The target is a bacterial DUF2442 domain-containing protein.

Target sequence: MSTAIEIVEARLNRIEVTDIEITAFLSDGRRISVPLAWSWRLSDATPKQRQNYEIIGNGQGIHWPDIDEDISVEGMLLGIPARHRQFSFA

Starting binder sequence: SEEDERFFEKLLERIQERLGLSDEQAEAIATFYSAIRRMRGLDEDSPEYRRAHAERKAAHAAMRELGVDFGEDIREALEIFKEVAAEMAAQ

The two are predicted to dock like this:
Amino acid sequence: MSTAIEIVEARLNRIEVTDIEITAFLSDGRRISVPLAWSWRLSDATPKQRQNYEIIGNGQGIHWPDIDEDISVEGMLLGIPARHRQFSFA
Amino acid sequence: SEEDERFFEKLLERIQERLGLSDEQAEAIATFYSAIRRMRGLDEDSPEYRRAHAERKAAHAAMRELGVDFGEDIREALEIFKEVAAEMAAQ
Repeated sequence: MSTAIEIVEARLNRIEVTDIEITAFLSDGRRISVPLAWSWRLSDATPKQRQNYEIIGNGQGIHWPDIDEDISVEGMLLGIPARHRQFSFA
Repeated sequence: SEEDERFFEKLLERIQERLGLSDEQAEAIATFYSAIRRMRGLDEDSPEYRRAHAERKAAHAAMRELGVDFGEDIREALEIFKEVAAEMAAQ
């Protein structure tokens, strides 16, 4: 029975950030890419700043401290462009 | 350079063929991705890199001001960029 896999929240194993894309590699084996252009902060950043990220929320999101940018895995899956405070809820 | 001009013209033409964009929108997108490509070949400390980075930044702002759809249009434009870049590299 594989129904449990379908209800497990997707979690980030790792990402790849390039000059055109962010690719998330998820715990269920999926990969998803979104255009870097969705985030003006990441688009304007240097290559070093783009690589300086930390995975947060136990794999639910990514934070770039140098440019104060956050992206959620849920946002990537839903096709929602990056926002400043996607993780602002208590 | 002549190669950079050919890349821009090929990218712009293909964007115009596949997307229902205004000339200004297509030019902004083509400028944005062409600047990205030029930056790949340049020293990050060079004046040329700084100029391309500034062009990228201005083009990105123009895309937003011109009302480019950052969902479907940018996704397709990115795929076109990859196609043209691969074709140019294979020549």

All the structures and binding effects described here were computed, and none was measured.

The first trial made the mutation F32R in the binder's second helix, where the phenylalanine rested against the target's A37. The calculation disfavored it. The arginine kept that contact and hydrogen-bonded to the target's S43, but the binder's H60 lost its hold on A37. The new polar contact apparently did not make up for the rearrangement around it.

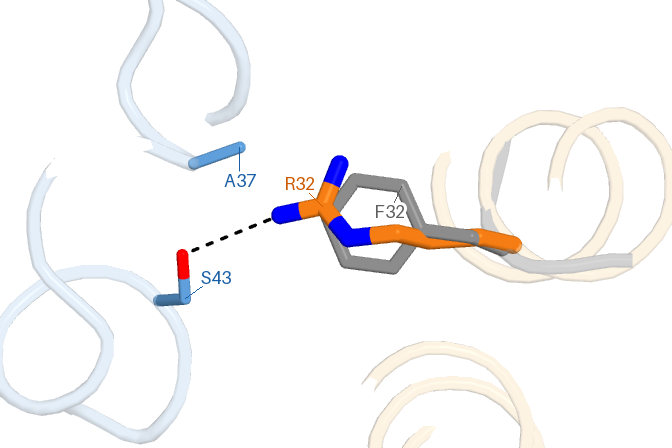
F32R beside the target's A37 and S43, with the old side chain gray, the new one orange and target residues blue. Each close-up shows one of several predicted models, with close polar atoms joined by dashes; the discussion ignores those that don't recur across predictions.

Trial 2 made H60N in the third helix, replacing a histidine that packed against the target's A37 and W40 and hydrogen-bonded to the A37 backbone. The modelled interaction got stronger, and this design became the baseline. The asparagine hydrogen-bonded to the target's D44, while the binder's R64 took over the A37 backbone bond and the W40 packing, and its F32 reached the target's S43. The smaller residue probably made room for R64 while finding a partner of its own.

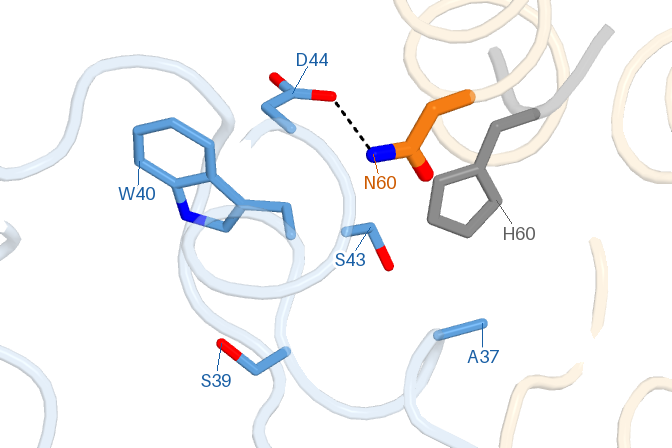
H60N with the target's A37, S39, W40, S43 and D44.

Next came R56V. This third-helix arginine hydrogen-bonded to the backbone of the target's D19 and S43, though it also lay near the target's like-charged R50. The calculation strongly disfavored the mutation, and no reliable binding pose emerged. A short, nonpolar valine cannot supply those bonds, which seem to outweigh any repulsion.

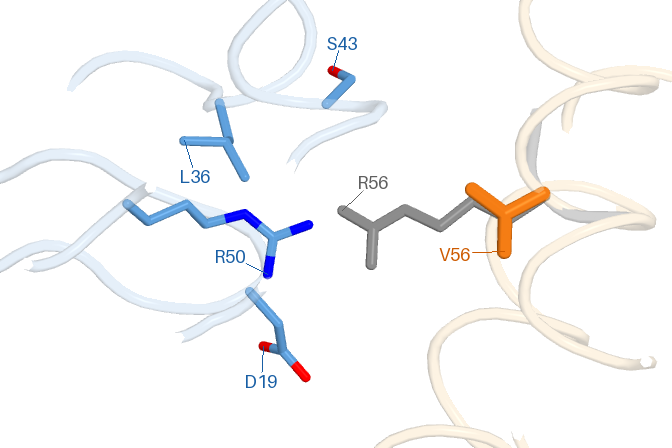
R56V overlaid on the baseline pose, with the target's D19, L36, S43 and R50.

Trial 4 combined Y49W+R75P. The tyrosine, in the third helix, only grazed the target's P47, and the arginine, in the fourth, packed against the target's P35. The pair was favored by the calculation and joined H60N in the baseline. The tryptophan settled onto P47, as did the binder's E44, while the new proline just brushed the target's P35 and W38. A broad aromatic face suits a proline ring, which may explain the gain, but neither mutation was tested alone.

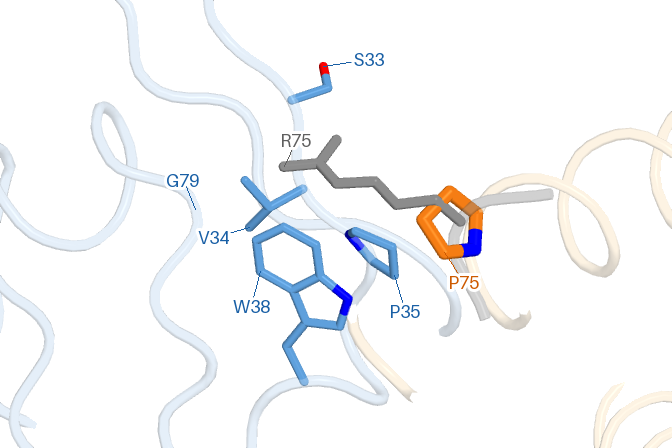
R75P with the target's S33, V34, P35, W38 and G79.

In trial 5, I36F+N60P replaced a second-helix isoleucine lying against the target's D19 and I20, and the asparagine bonded to its D44. The modelled interaction became much weaker. The phenylalanine kept the same partners, but the proline made no lasting contact, and the binder shifted. Its E44 and W49 left the target's P47, and its H53 lost a hydrogen bond to the D44 backbone. Proline may have distorted the third helix, though the bulkier ring could also have moved the binder.

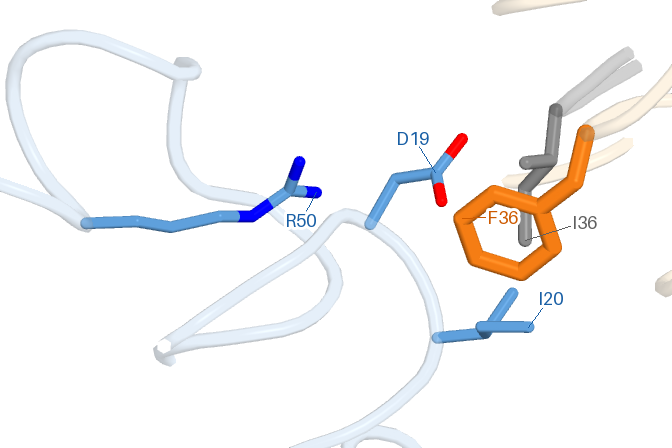
I36F with the target's D19, I20 and R50.

Trial 6, N60Q+G67Q, lengthened the side chain bonded to the target's D44 and replaced a loop glycine that lightly touched its Q86. This was heavily disfavored by the calculation, which found no convincing pose. The longer amide may not fit at position 60, or the loop may need glycine's flexibility.

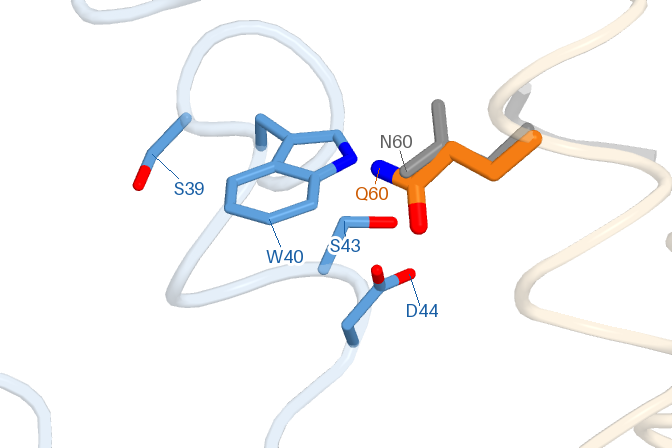
N60Q overlaid on the baseline pose, with the target's S39, W40, S43 and D44.

Y33A+K57M followed, changing a second-helix tyrosine packed against the target's I20 and a third-helix lysine lying against its D44. The modelled interaction weakened sharply. Methionine still touched D44, but alanine had no consistent partner. Uncovering the hydrophobic I20 and removing a positive charge beside the acidic D44 could both have contributed.

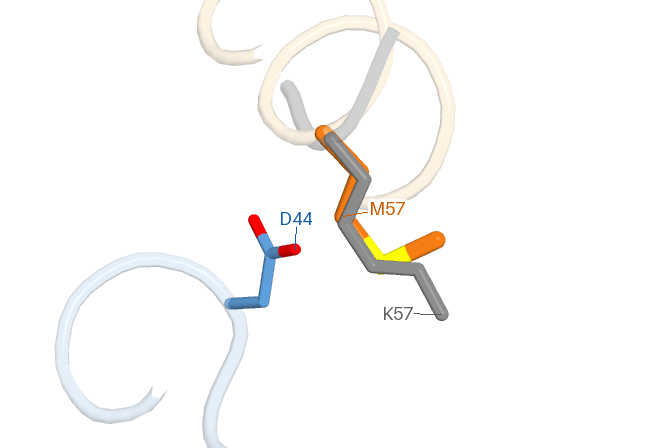
K57M with the target's D44.

Trial 8 made L78S in the fourth helix, where the leucine spanned the target's I20, E21 and P35. The calculation disfavored it by a wide margin. Serine reached only P35, and the binder's N60 lost its bond to the target's D44. A small polar side chain probably leaves this largely nonpolar patch poorly filled.

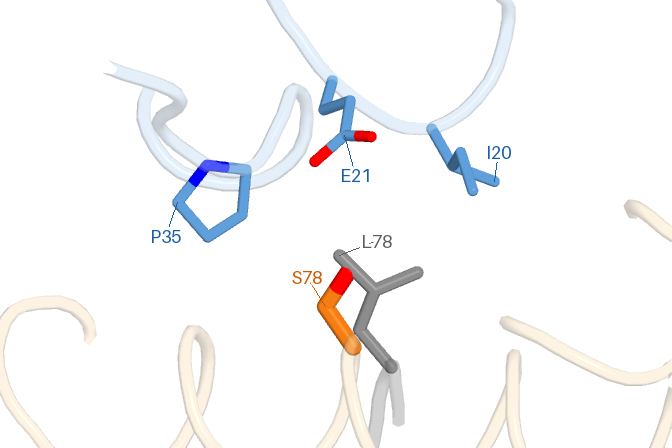
L78S with the target's I20, E21 and P35.

Trial 9 paired F70Y+F81D. The binder's F70, in a loop, packed against the target's A37 and F87 and made a backbone hydrogen bond to its W38, while F81, in the fourth helix, lay on the target's I20. The modelled interaction got weaker. The tyrosine kept the backbone bond and A37 but traded F87 for W38 packing. The aspartate made no persistent contact, and the binder's K82 also came off I20. Lost cover on I20 is a plausible cause, although the tyrosine may share responsibility.

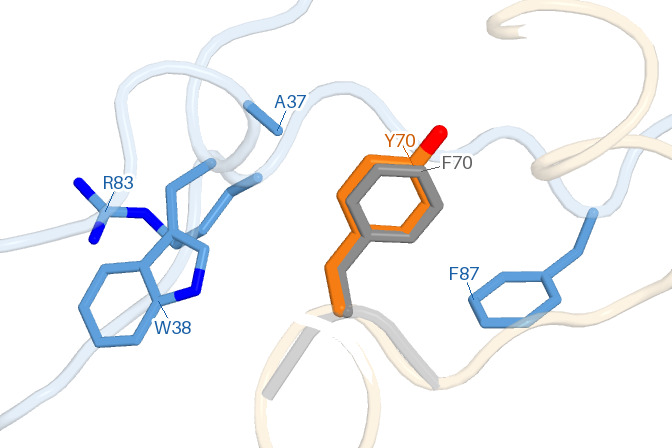
F70Y with the target's A37, W38, R83 and F87.

With P75D, trial 10 replaced the proline that skimmed the target's P35 and W38. It was disfavored by the calculation. Aspartate touched the same residues just as lightly, so the contacts do not explain the difference.

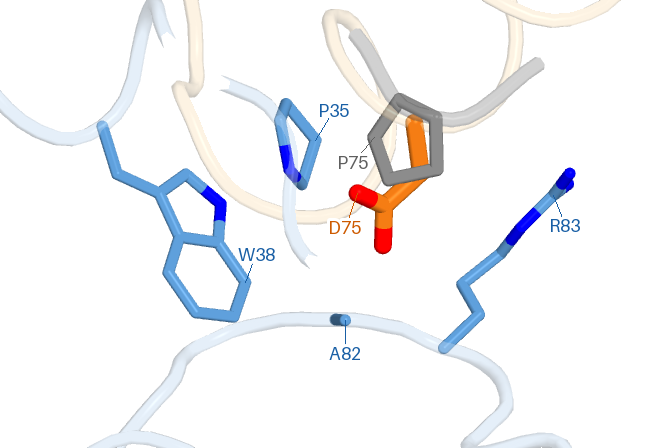
P75D with the target's P35, W38, A82 and R83.

Trial 11 tried E44L+F70Y, changing the loop glutamate that rested on the target's P47 and the phenylalanine against its A37 and F87. The result was a weaker modelled interaction. Leucine scarcely reached P47, the tyrosine packed on the target's A37, W38 and P81, and the binder's N60 lost its bond to the target's D44. Both designs carrying F70Y gave up the F87 contact, which suggests that it matters, though each carried another mutation.

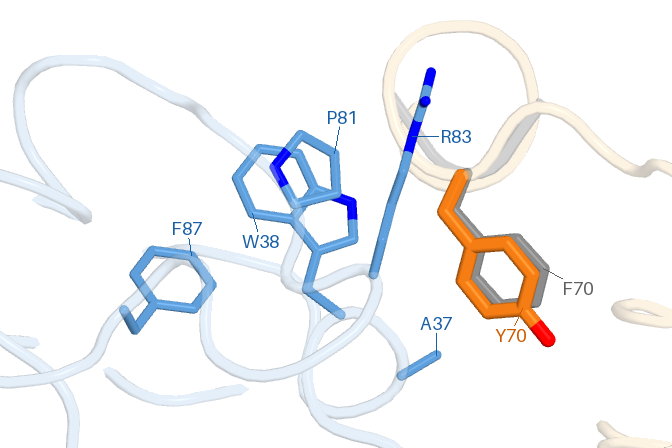
F70Y with the target's A37, W38, P81, R83 and F87.

In trial 12, I36M+W49M put methionine in place of the isoleucine on the target's D19 and I20 and the tryptophan on its P47. The calculation came out strongly against the pair. M36 kept its partners, but M49 found no stable contact, and the binder's E44 and K82 left the target's P47 and I20, respectively. A flexible chain seems a poor substitute for the ring at P47, but a cost from I36M cannot be excluded.

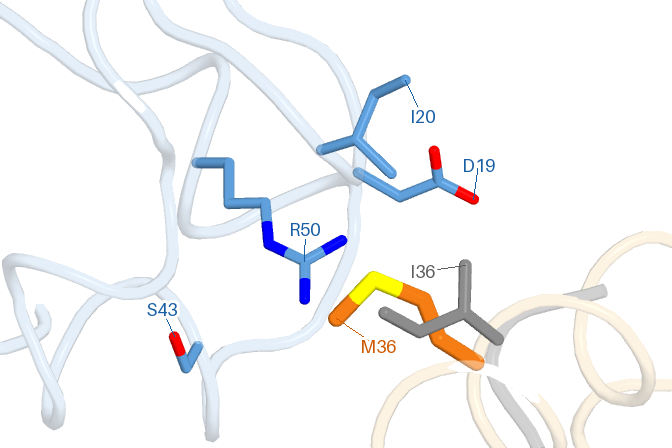
I36M with the target's D19, I20, S43 and R50.

Trial 13 made G71I, at a loop glycine in glancing contact with the target's W38. This mutation was strongly disfavored, and the calculation gave no dependable pose. A branched side chain may crowd the target here, or disturb the loop that presents the binder's F70.

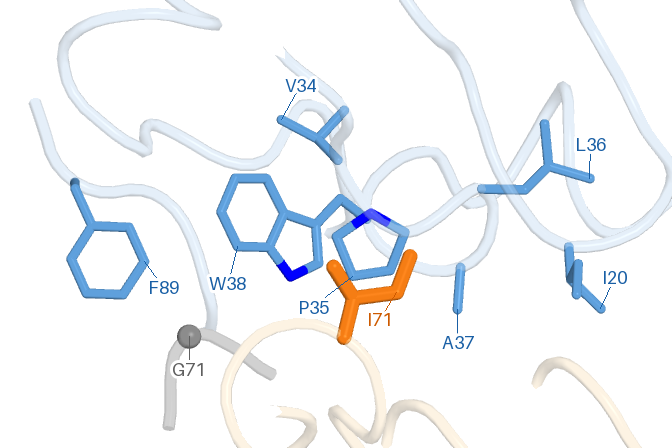
G71I overlaid on the baseline pose, with the target's I20, V34, P35, L36, A37, W38 and F89.

G67W+K82S changed the glycine near the target's Q86 and a fourth-helix lysine that packed on the target's I20 and formed a salt bridge with its E21. The modelled interaction was far weaker, with no well-defined pose. Serine cannot form that salt bridge, and tryptophan may strain the loop, so either could be responsible.

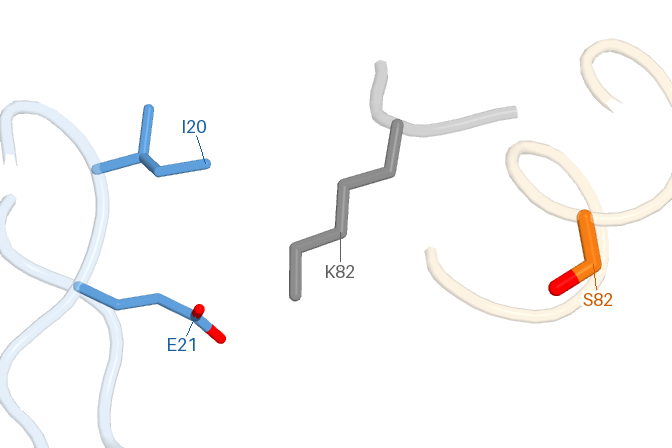
K82S overlaid on the baseline pose, with the target's I20 and E21.

Trial 15, Y33M+R64L, replaced the tyrosine on the target's I20 and the third-helix arginine that hydrogen-bonded to the target's A37 backbone and lay against its W40 and F87. The calculation heavily disfavored the combination and could not place the binder with confidence. Leucine has no side-chain hydrogen-bond donor, and methionine lacks the aromatic ring, but their effects cannot be separated.

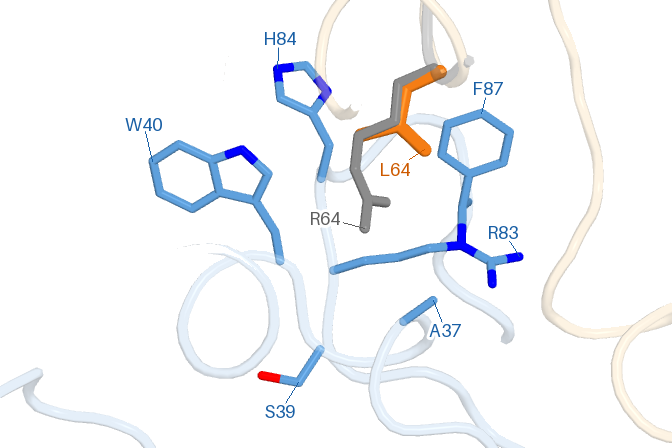
R64L overlaid on the baseline pose, with the target's A37, S39, W40, R83, H84 and F87.

Trial 16 made R64Q alone, at the same arginine beside the target's A37, W40 and F87. The modelled interaction was essentially unchanged, and the baseline was kept. Glutamine stayed on W40, and both it and the binder's N60 hydrogen-bonded to the target's R83. These bonds probably offset the lost A37 and F87 contacts, so a positive charge appears dispensable here.

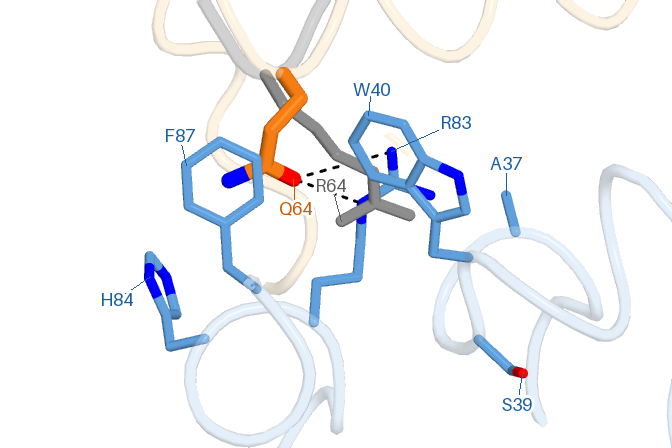
R64Q with the target's A37, S39, W40, R83, H84 and F87.

The best design overall carried Y49W+H60N+R75P. Its interface was modelled with confidence, and its predicted interaction was much stronger than that of the starting binder.

Final binder sequence: SEEDERFFEKLLERIQERLGLSDEQAEAIATFYSAIRRMRGLDEDSPEWRRAHAERKAANAAMRELGVDFGEDIPEALEIFKEVAAEMAAQ

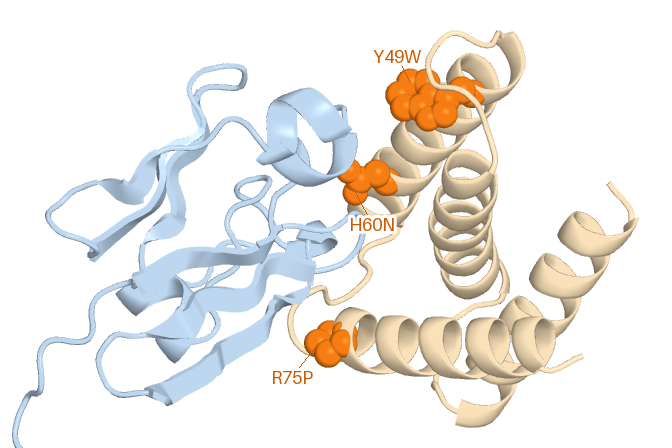
The final complex, with the target pale blue, the binder pale orange and the side chains that differ from the start shown as orange spheres.

For this target, the predictions favor a binder that covers the patch around I20 and P35 with substantial nonpolar surface. The clearest evidence is for the binder's L78, while paired mutations point to Y33, I36 and F81, and to K82, which also meets the target's E21. They favor phenylalanine over arginine at binder position 32, against the target's A37. Less certainly, they favor phenylalanine at 70 and tryptophan at 49, against the target's F87 and P47, respectively.

Along the binder's third helix, the predictions favor well-placed hydrogen bonding: arginine at 56 for the target's D19 and S43 backbone, asparagine at 60 for its D44, and a long polar side chain, arginine or glutamine, at 64 beside its W40. They argue against shortening R56 or L78, putting aspartate in place of P75, or adding bulk at G71. Replacing G67 and putting proline at 60 also look unfavorable, although those changes were only seen alongside other mutations.